Side-chain choices for a minibinder against GTP pyrophosphokinase ywaC

This site on GTP pyrophosphokinase ywaC, from the Terrabacteria group, mixes aromatic and aliphatic side chains with acids, lysines and a glutamine across a mostly helical surface. The chemical problem is to cover the nonpolar parts without depriving the polar groups of water or a partner. The starting binder has 88 residues and meets the site with two helices.

Target sequence: MEENLDEEFFVEMLNSKKGELAIKQAEKFKEIMCWYGCAIREVRTKLEVLNDEFQNTTERNPIDNIKARIKKPMSIYEKLIRRGFPVTLDSILYNLHDVAGIRVICPFIDDIYTVADMLIAQDDITLIQRKDYIKNPKPNGYRSLHLVVEVPIFLSTGKQMMKVEVQIRTIAMNFWASLEHQIHYKKSQDDVEDVVSQLTNCANVIYETDMKMQNIRKQLEAEGKLKLD

Starting binder sequence: MSDFKEEFREYFKFFREKFKKLDELIDELIELLDELKENDDGNDEKRKQLKKEIERLLDKIVEVFFKIAAALVDFAEEFLEELEEEKQ

The predicted pose of the binder on its target:
Amino acid sequence: MEENLDEEFFVEMLNSKKGELAIKQAEKFKEIMCWYGCAIREVRTKLEVLNDEFQNTTERNPIDNIKARIKKPMSIYEKLIRRGFPVTLDSILYNLHDVAGIRVICPFIDDIYTVADMLIAQDDITLIQRKDYIKNPKPNGYRSLHLVVEVPIFLSTGKQMMKVEVQIRTIAMNFWASLEHQIHYKKSQDDVEDVVSQLTNCANVIYETDMKMQNIRKQLEAEGKLKLD
Amino acid sequence: MSDFKEEFREYFKFFREKFKKLDELIDELIELLDELKENDDGNDEKRKQLKKEIERLLDKIVEVFFKIAAALVDFAEEFLEELEEEKQ
Repeated sequence: MEENLDEEFFVEMLNSKKGELAIKQAEKFKEIMCWYGCAIREVRTKLEVLNDEFQNTTERNPIDNIKARIKKPMSIYEKLIRRGFPVTLDSILYNLHDVAGIRVICPFIDDIYTVADMLIAQDDITLIQRKDYIKNPKPNGYRSLHLVVEVPIFLSTGKQMMKVEVQIRTIAMNFWASLEHQIHYKKSQDDVEDVVSQLTNCANVIYETDMKMQNIRKQLEAEGKLKLD
Repeated sequence: MSDFKEEFREYFKFFREKFKKLDELIDELIELLDELKENDDGNDEKRKQLKKEIERLLDKIVEVFFKIAAALVDFAEEFLEELEEEKQ
């Protein structure tokens, strides 16, 4: 009974003037989401080309994996509210930097900086923001290199500049970040400092391991003992 | 099928609640506009306060529309995904 009333009410409201306005705004919202999809494609393609070029000249890939994510419309709404920004479609484009996200996974720490430098050197990429959490980890030990870049997309209606967040990490840094996310600890609990300390210790062990693996590779390269193919 | 309808039942309930909220805000706006008209040549301080309340209320109305629009995009994507899965 209640279920049928809710469905009937929904259909009735969609046929109203208010429903028509909501649908038109949803269409514009969807168009903006499409633009972010296009921006992800532009940046992903640049990264793939750079990875192929590097592999061709060095016989080693600096990129292991590329994953992309677009924040869902309701998540965008919630972030605008949480951050105190205007709740408008233009506010998405102007105030949010992480609607389109690309995560780049690299084998070695120095690959992170090589990939970042190659991406930023592209003629049509503008660096908006750079945060180096590898050198300056977050309080919980999180390590990653964060870039916010601005890239053109070329629509039938003209050129549109879009922001894309690029997170660049090692395989091990991504292991830690993924598991930390799944732990879902409550930051307001009295024992949060102990949990943060333990997570930081794990992150430091992972970073030390990354450094050791990189040093082994560099030693073998310097001695001419690394198998290139 | 029952899982399909159960998931969308929450969307229908959400939309009903938000459209009802929108109606409440519009009714409140009408009351403020009537009060503003009644104070056409009255106290400037009273009129300034009424205009500020109206602006706040319009912001709330825009916010509710935005939330409905965001949910409509999510709903449409999930609905199309469920139709594609049933085809297989």

All structures and binding effects here are computed, not measured. Each step edits the reference, meaning the best design so far. Positions always refer to the binder, while residues named by letter and number, such as F10, belong to the target.

Step 1. The edits are F to H at position 19, L to Y at 22 and A to R at 70. On the first helix, the phenylalanine contacts F9, M13, K18 and G19, and the leucine K18; on the second, the alanine meets F29, P73 and M74. Against the reference, these edits are predicted to leave a far poorer binder. Its placement is uncertain, but arginine plausibly brings too much bulk and charge to a nonpolar spot.

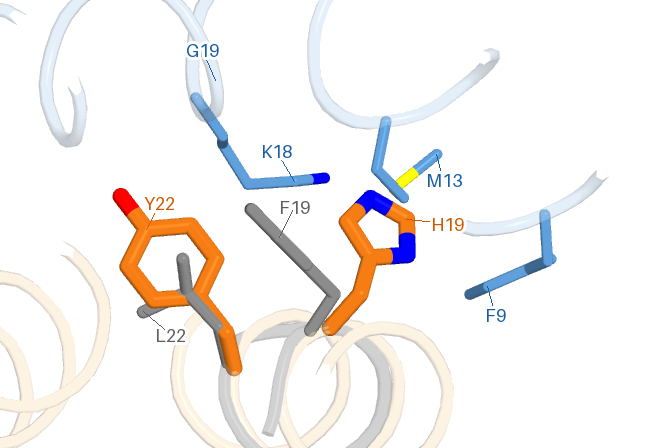
F to H at position 19 and L to Y at 22, overlaid on the earlier pose near F9, M13 and K18, with old side chains gray, new ones orange and target residues blue. In every panel, a dashed line is a polar contact in that particular model; the text counts only contacts that most of the models share.

Step 2. F to N at position 12 accompanies L to D at 22. The first-helix ring lies against D6, E7 and F10, and the leucine against K18. In the model, this form performs worse than the reference. No reliable geometry emerges, though both edits remove nonpolar surface that probably helps cover the target.

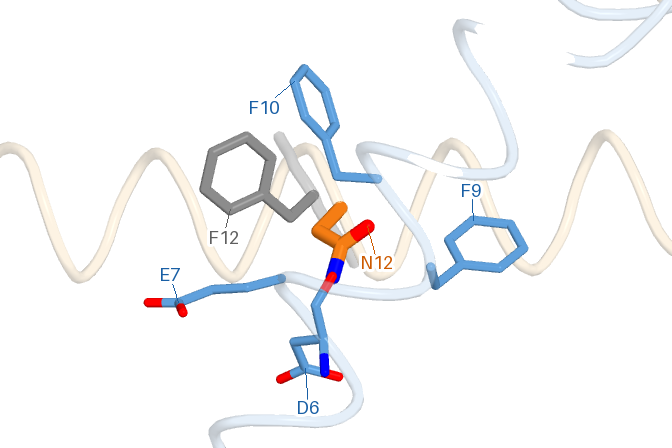
F to N at position 12, with target D6, E7, F9 and F10.

Step 3. The edits are F to L at position 12, E to Q at 63 and K to R at 67. The ring covers D6, E7 and F10; on the second helix, the glutamate hydrogen-bonds to Y77 and touches I81 and V87, while the lysine meets M74 and Y77. With these substitutions, the binder is expected to bind less strongly. The edits are conservative, and without a dependable structure the cause stays open.

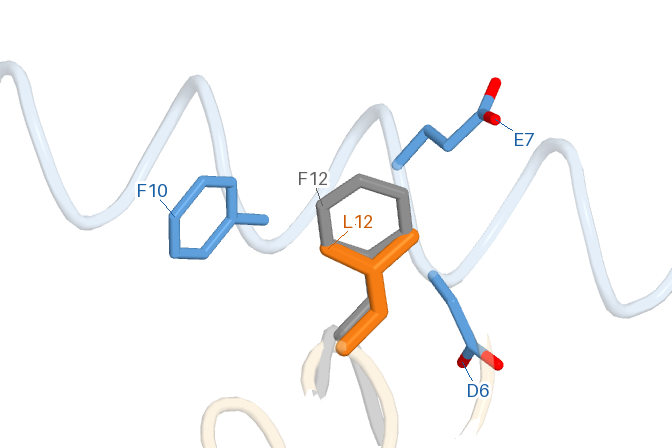
F to L at position 12, with target D6, E7 and F10.

Step 4. L to Y at position 22 joins D to L at 74. The leucine touches K18, and the second-helix aspartate rests against P73 and M74. The pair is predicted to make a much poorer binder. New contacts cannot be assigned, so losing the acid, adding tyrosine or both could be responsible.

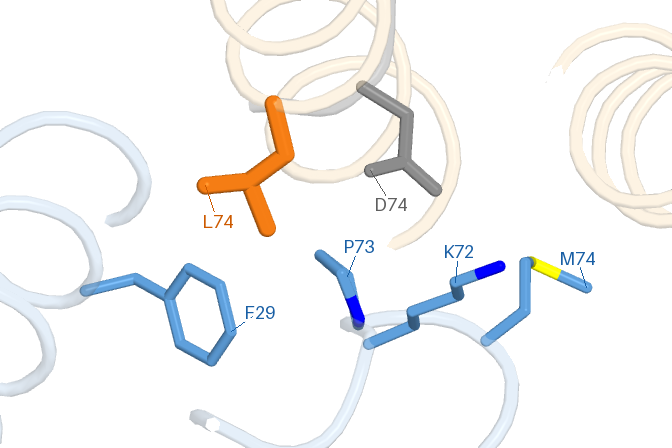
D to L at position 74, with target F29, K72, P73 and M74.

Step 5. The edits are F to R at position 12, R to V at 16 and F to V at 66. Position 12 covers D6, E7 and F10, and the arginine pairs with D6 and touches F9. The ring at 66 sits among F29, Y77, L80, V87, T88, L89 and I92. This form is computed to perform worse than the reference. Its pose is unresolved, but valine can neither keep the salt bridge nor, presumably, fill the ring's space.

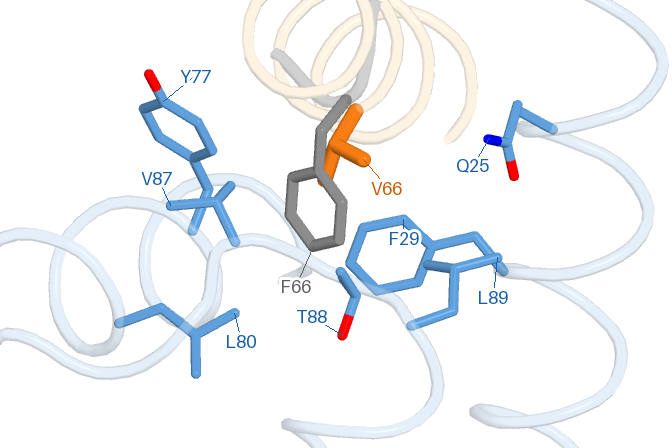
F to V at position 66, with target F29, Y77, L80, V87 and L89.

Step 6. L to F at position 22 comes with D to E at 74, replacing the leucine beside K18 and the aspartate beside P73 and M74. Bearing both, the binder is predicted to bind more strongly, and it becomes the reference. Those contacts persist, and the glutamate adds a hydrogen bond to the M74 backbone; position 73 gains K30 while 65 loses K18. The longer acid may reach the backbone better, although the new ring could also contribute.

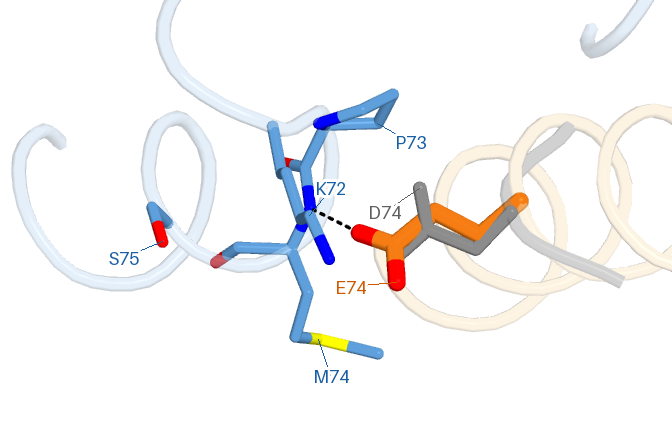
D to E at position 74, with target K72, P73, M74 and S75.

Step 7. F to D at position 22 and E to F at 63 replace the ring against K18 and the glutamate against I81 and V87. The modelled form performs far worse than the reference and cannot be placed reliably. Aspartate at 22 also features in step 2, suggesting that covering the lysine's hydrocarbon stem matters more here than matching its charge.

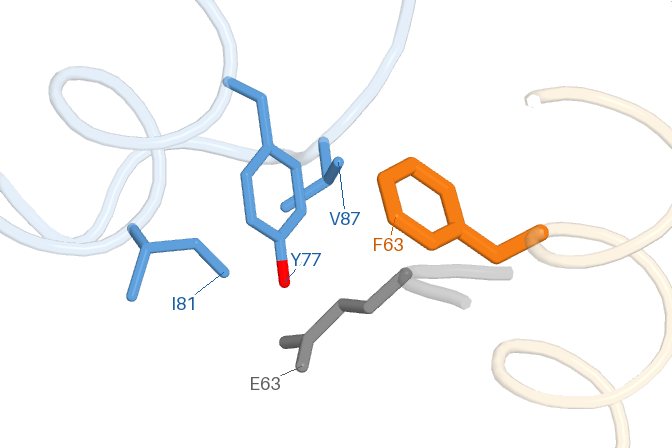
E to F at position 63, overlaid on the earlier pose near Y77, I81 and V87.

Step 8. The edits are F to M at position 15, F to N at 19 and A to I at 70. Position 15 touches F10; 19 meets M13, K18 and A22; and 70 faces F29, P73 and M74. The prediction is a far poorer binder, with no trustworthy pose. Losing two rings and crowding the alanine's site are both plausible causes.

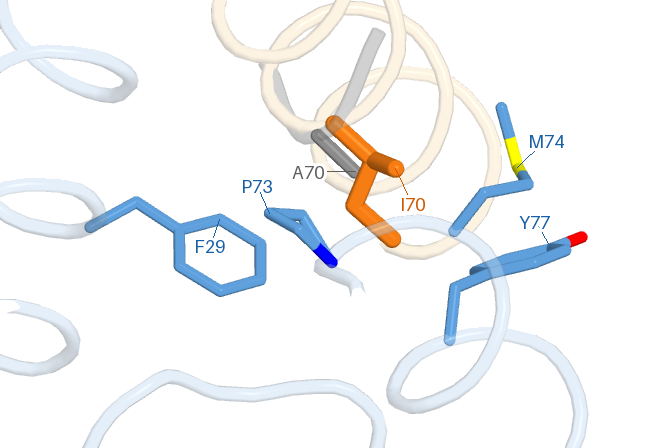
A to I at position 70, overlaid on the earlier pose near F29, P73, M74 and Y77.

Step 9. E to K at position 63 accompanies A to Q at 70. The glutamate lies along I81 and V87, and the alanine against F29, P73 and M74. This form is predicted to perform far worse than the reference. Its contacts are uncertain, but another large loss with a bigger residue at 70 suggests little room there.

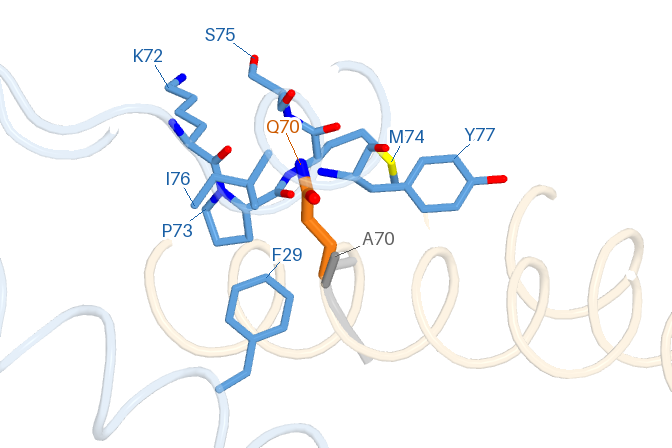
A to Q at position 70, overlaid on the earlier pose near F29, P73, M74 and Y77.

Step 10. E to M at position 63 and E to M at 74 replace the acid beside I81 and V87 and the acid that touches P73 and bonds to the M74 backbone. With both methionines, the binder is expected to bind much less strongly. The structure is unsettled, but methionine is probably a poor substitute for a carboxylate in that hydrogen bond.

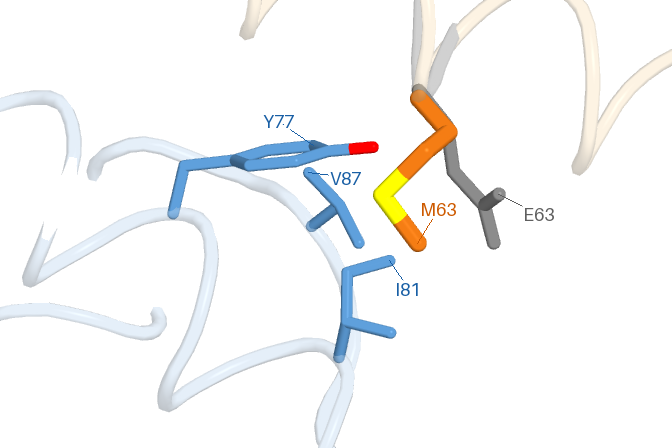
E to M at position 63, overlaid on the earlier pose near Y77, I81 and V87.

Step 11. On the second helix, F to Y at position 65 joins A to V at 69. The ring contacts L21 and A22, and the alanine Q25 and A26. These edits are predicted to leave a poorer binder. Tyrosine adds Q25 and hydrogen bonds to the L21 and A22 backbone, valine adds A22 and F29, and position 66 loses I92. The extra bulk may disturb the neighboring fit enough to outweigh the gains.

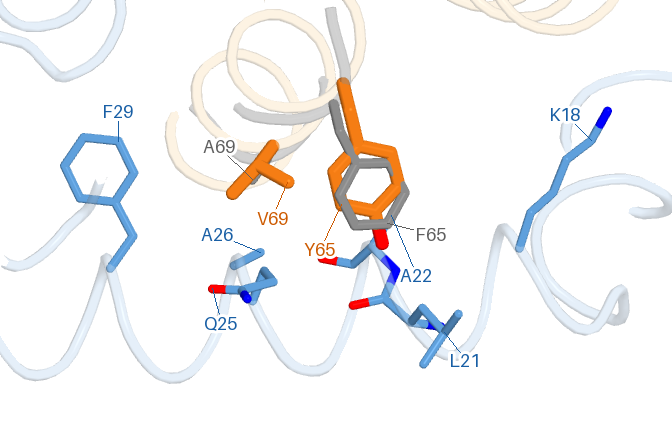
F to Y at position 65 and A to V at 69, with target L21, A22, Q25, A26 and F29.

Step 12. The edits are L to F at position 33, E to K at 63 and A to S at 69. The first-helix leucine has no persistent target contact, the glutamate touches I81 and V87, and the alanine Q25 and A26. In the model, this form performs better than the reference and replaces it. Position 33 stays off the interface, lysine keeps the same neighbors, and serine adds hydrogen bonds to Q25 and the A22 backbone. That compact hydroxyl is a likely contributor, though it is not tested alone. The tolerated lysine also points to glutamine at 70 as the trouble in step 9.

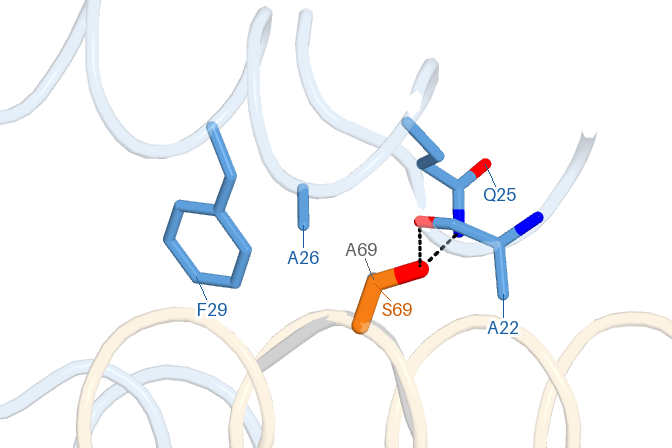
A to S at position 69, with target A22, Q25, A26 and F29.

Step 13. F to D at position 15 and E to N at 74 replace the ring on F10 and the glutamate that meets P73 and bonds to M74. So edited, the binder is predicted to bind far less strongly. No pose is dependable, but a charge may suit F10 badly, and the shorter, neutral amide may miss the backbone.

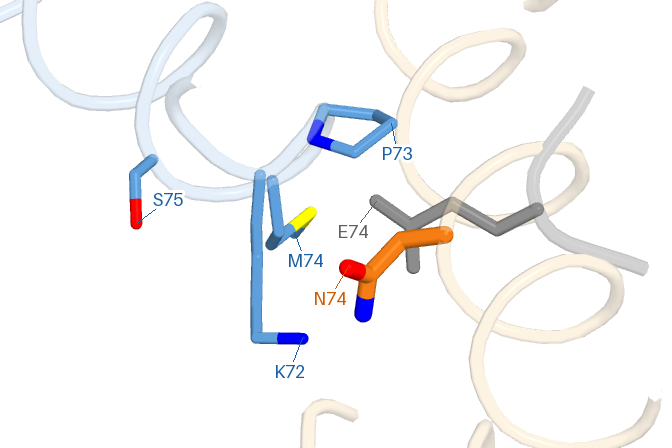
E to N at position 74, with target K72, P73, M74 and S75.

Step 14. The edits are K to F at position 13, F to I at 66 and A to G at 71. The lysine only grazes D6 and the alanine M74, whereas the ring fills the patch around F29, Y77 and L80. The computed result is a much poorer binder of uncertain placement. Isoleucine may underfill that patch, and glycine may loosen the helix.

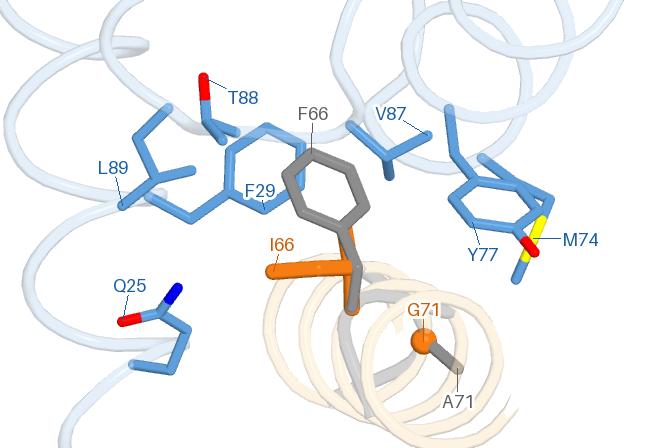
F to I at position 66 and A to G at 71, with target F29, M74, Y77 and V87.

Step 15. The edits are F to Y at position 19, F to L at 65 and V to Y at 73. Position 19 touches M13 and K18; 65 meets L21, A22 and Q25; and 73 contacts A26, F29, K30 and P73. This form is predicted to perform far worse than the reference. Position 19 trades M13 for G19, 73 trades A26 for M33, and 65 loses Q25. Position 66 also loses L89 and 69 its bond to Q25, suggesting that the second helix sits less well.

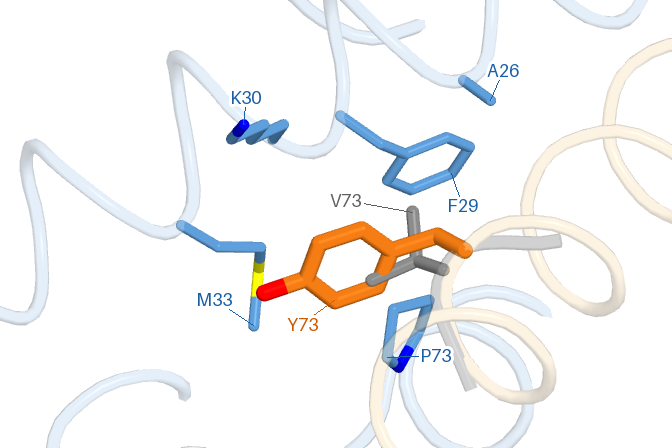
V to Y at position 73, with the old binder overlaid on the new pose near A26, F29, K30, M33 and P73.

Step 16. R to A at position 16 accompanies F to L at 75. The arginine pairs with D6 and touches F9, and the second-helix ring meets F10. With these edits, the binder is expected to bind less strongly. The F9 and F10 contacts survive and position 19 gains G19, but the salt bridge disappears. That loss is a likely cost, perhaps alongside thinner coverage of F10.

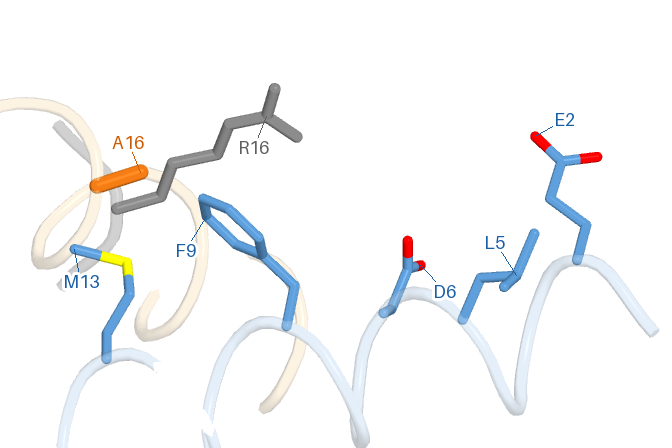
R to A at position 16, with target D6, F9 and M13.

Step 17. The edits are R to H at position 9, D to E at 23 and V to M at 73. The first two residues form salt bridges from the first helix to E3 and K18 respectively, and the valine meets A26, F29, K30 and P73. The edits are predicted to give a poorer binder. Histidine merely brushes D6 and glutamate K18, while methionine trades A26 for M33. The lost bridges may outweigh new contacts from position 15 to M13, 19 to G19 and 20 to F9.

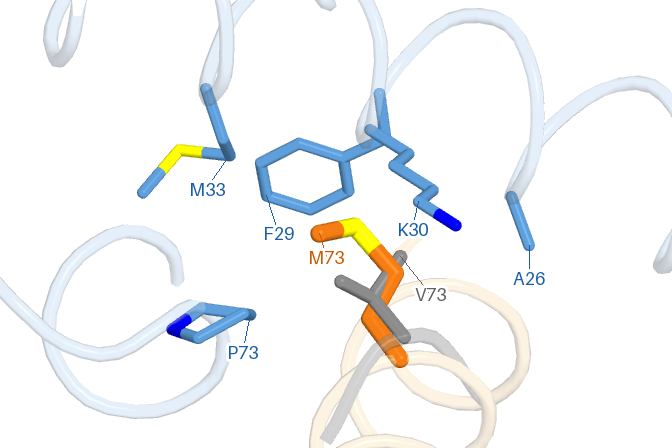
V to M at position 73, with target A26, F29, K30, M33 and P73.

Step 18. The edits are F to M at position 14, R to M at 16 and F to L at 65. Position 14 touches M74, 16 pairs with D6 and contacts F9, and 65 meets L21, A22 and Q25. The modelled form performs far worse than the reference. Leucine keeps its neighbors, 16 keeps F9 and 23 adds packing against K18, but 14 leaves M74 and the D6 bridge goes. Position 69 loses its Q25 bond, and 72 and 75 lose F10, so the disturbance appears to spread beyond the edited sites.

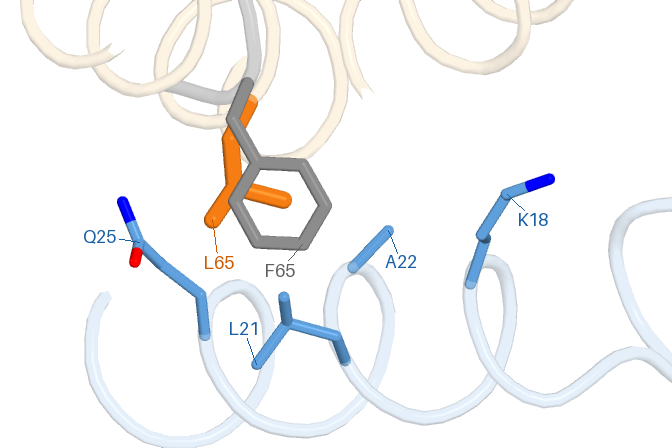
F to L at position 65, with target K18, L21, A22 and Q25.

The best design is that of step 12, carrying L to F at positions 22 and 33, E to K at 63, A to S at 69 and D to E at 74. It is predicted to bind far better than the start, with moderate confidence in the modelled interface.

Final binder sequence: MSDFKEEFREYFKFFREKFKKFDELIDELIELFDELKENDDGNDEKRKQLKKEIERLLDKIVKVFFKISAALVEFAEEFLEELEEEKQ

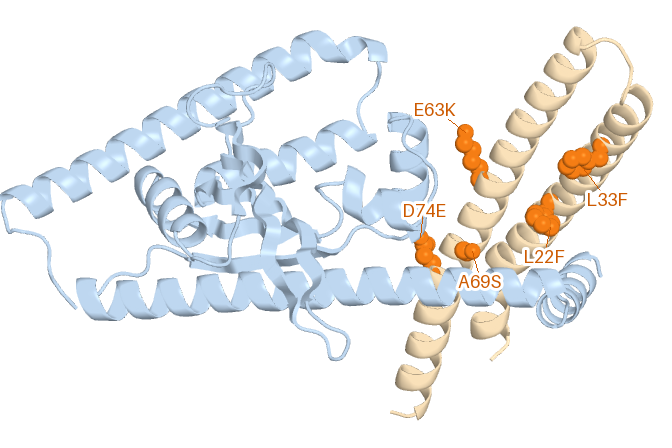
The final complex, with the target pale blue, the binder pale orange and side chains that differ from the start as orange spheres.

The predictions favor an aromatic core, although every step combines edits and preferences at single positions remain inferences. Phenylalanine at 66 fills the patch around F29, Y77 and L80. Further phenylalanines at 12, 15 and 75 cover F10, those at 19 and 22 lie along K18, and those at 14 and 65 meet M74 and L21 respectively. The unedited leucine at 72 spans F10 and A26. Close to the target's helices, small residues are favored: serine at 69, alanine at 70 and valine at 73.

Around this core, the predictions favor glutamate at 74 for the M74 backbone, arginines at 9 and 16 for E3 and D6, and aspartate at 23 for K18. Position 63 accepts a long side chain of either charge. They argue against enlarging 70 or 73, shrinking the rings, placing an acid at 15 or 22, neutralizing 74, and giving up salt bridges for extra nonpolar contact.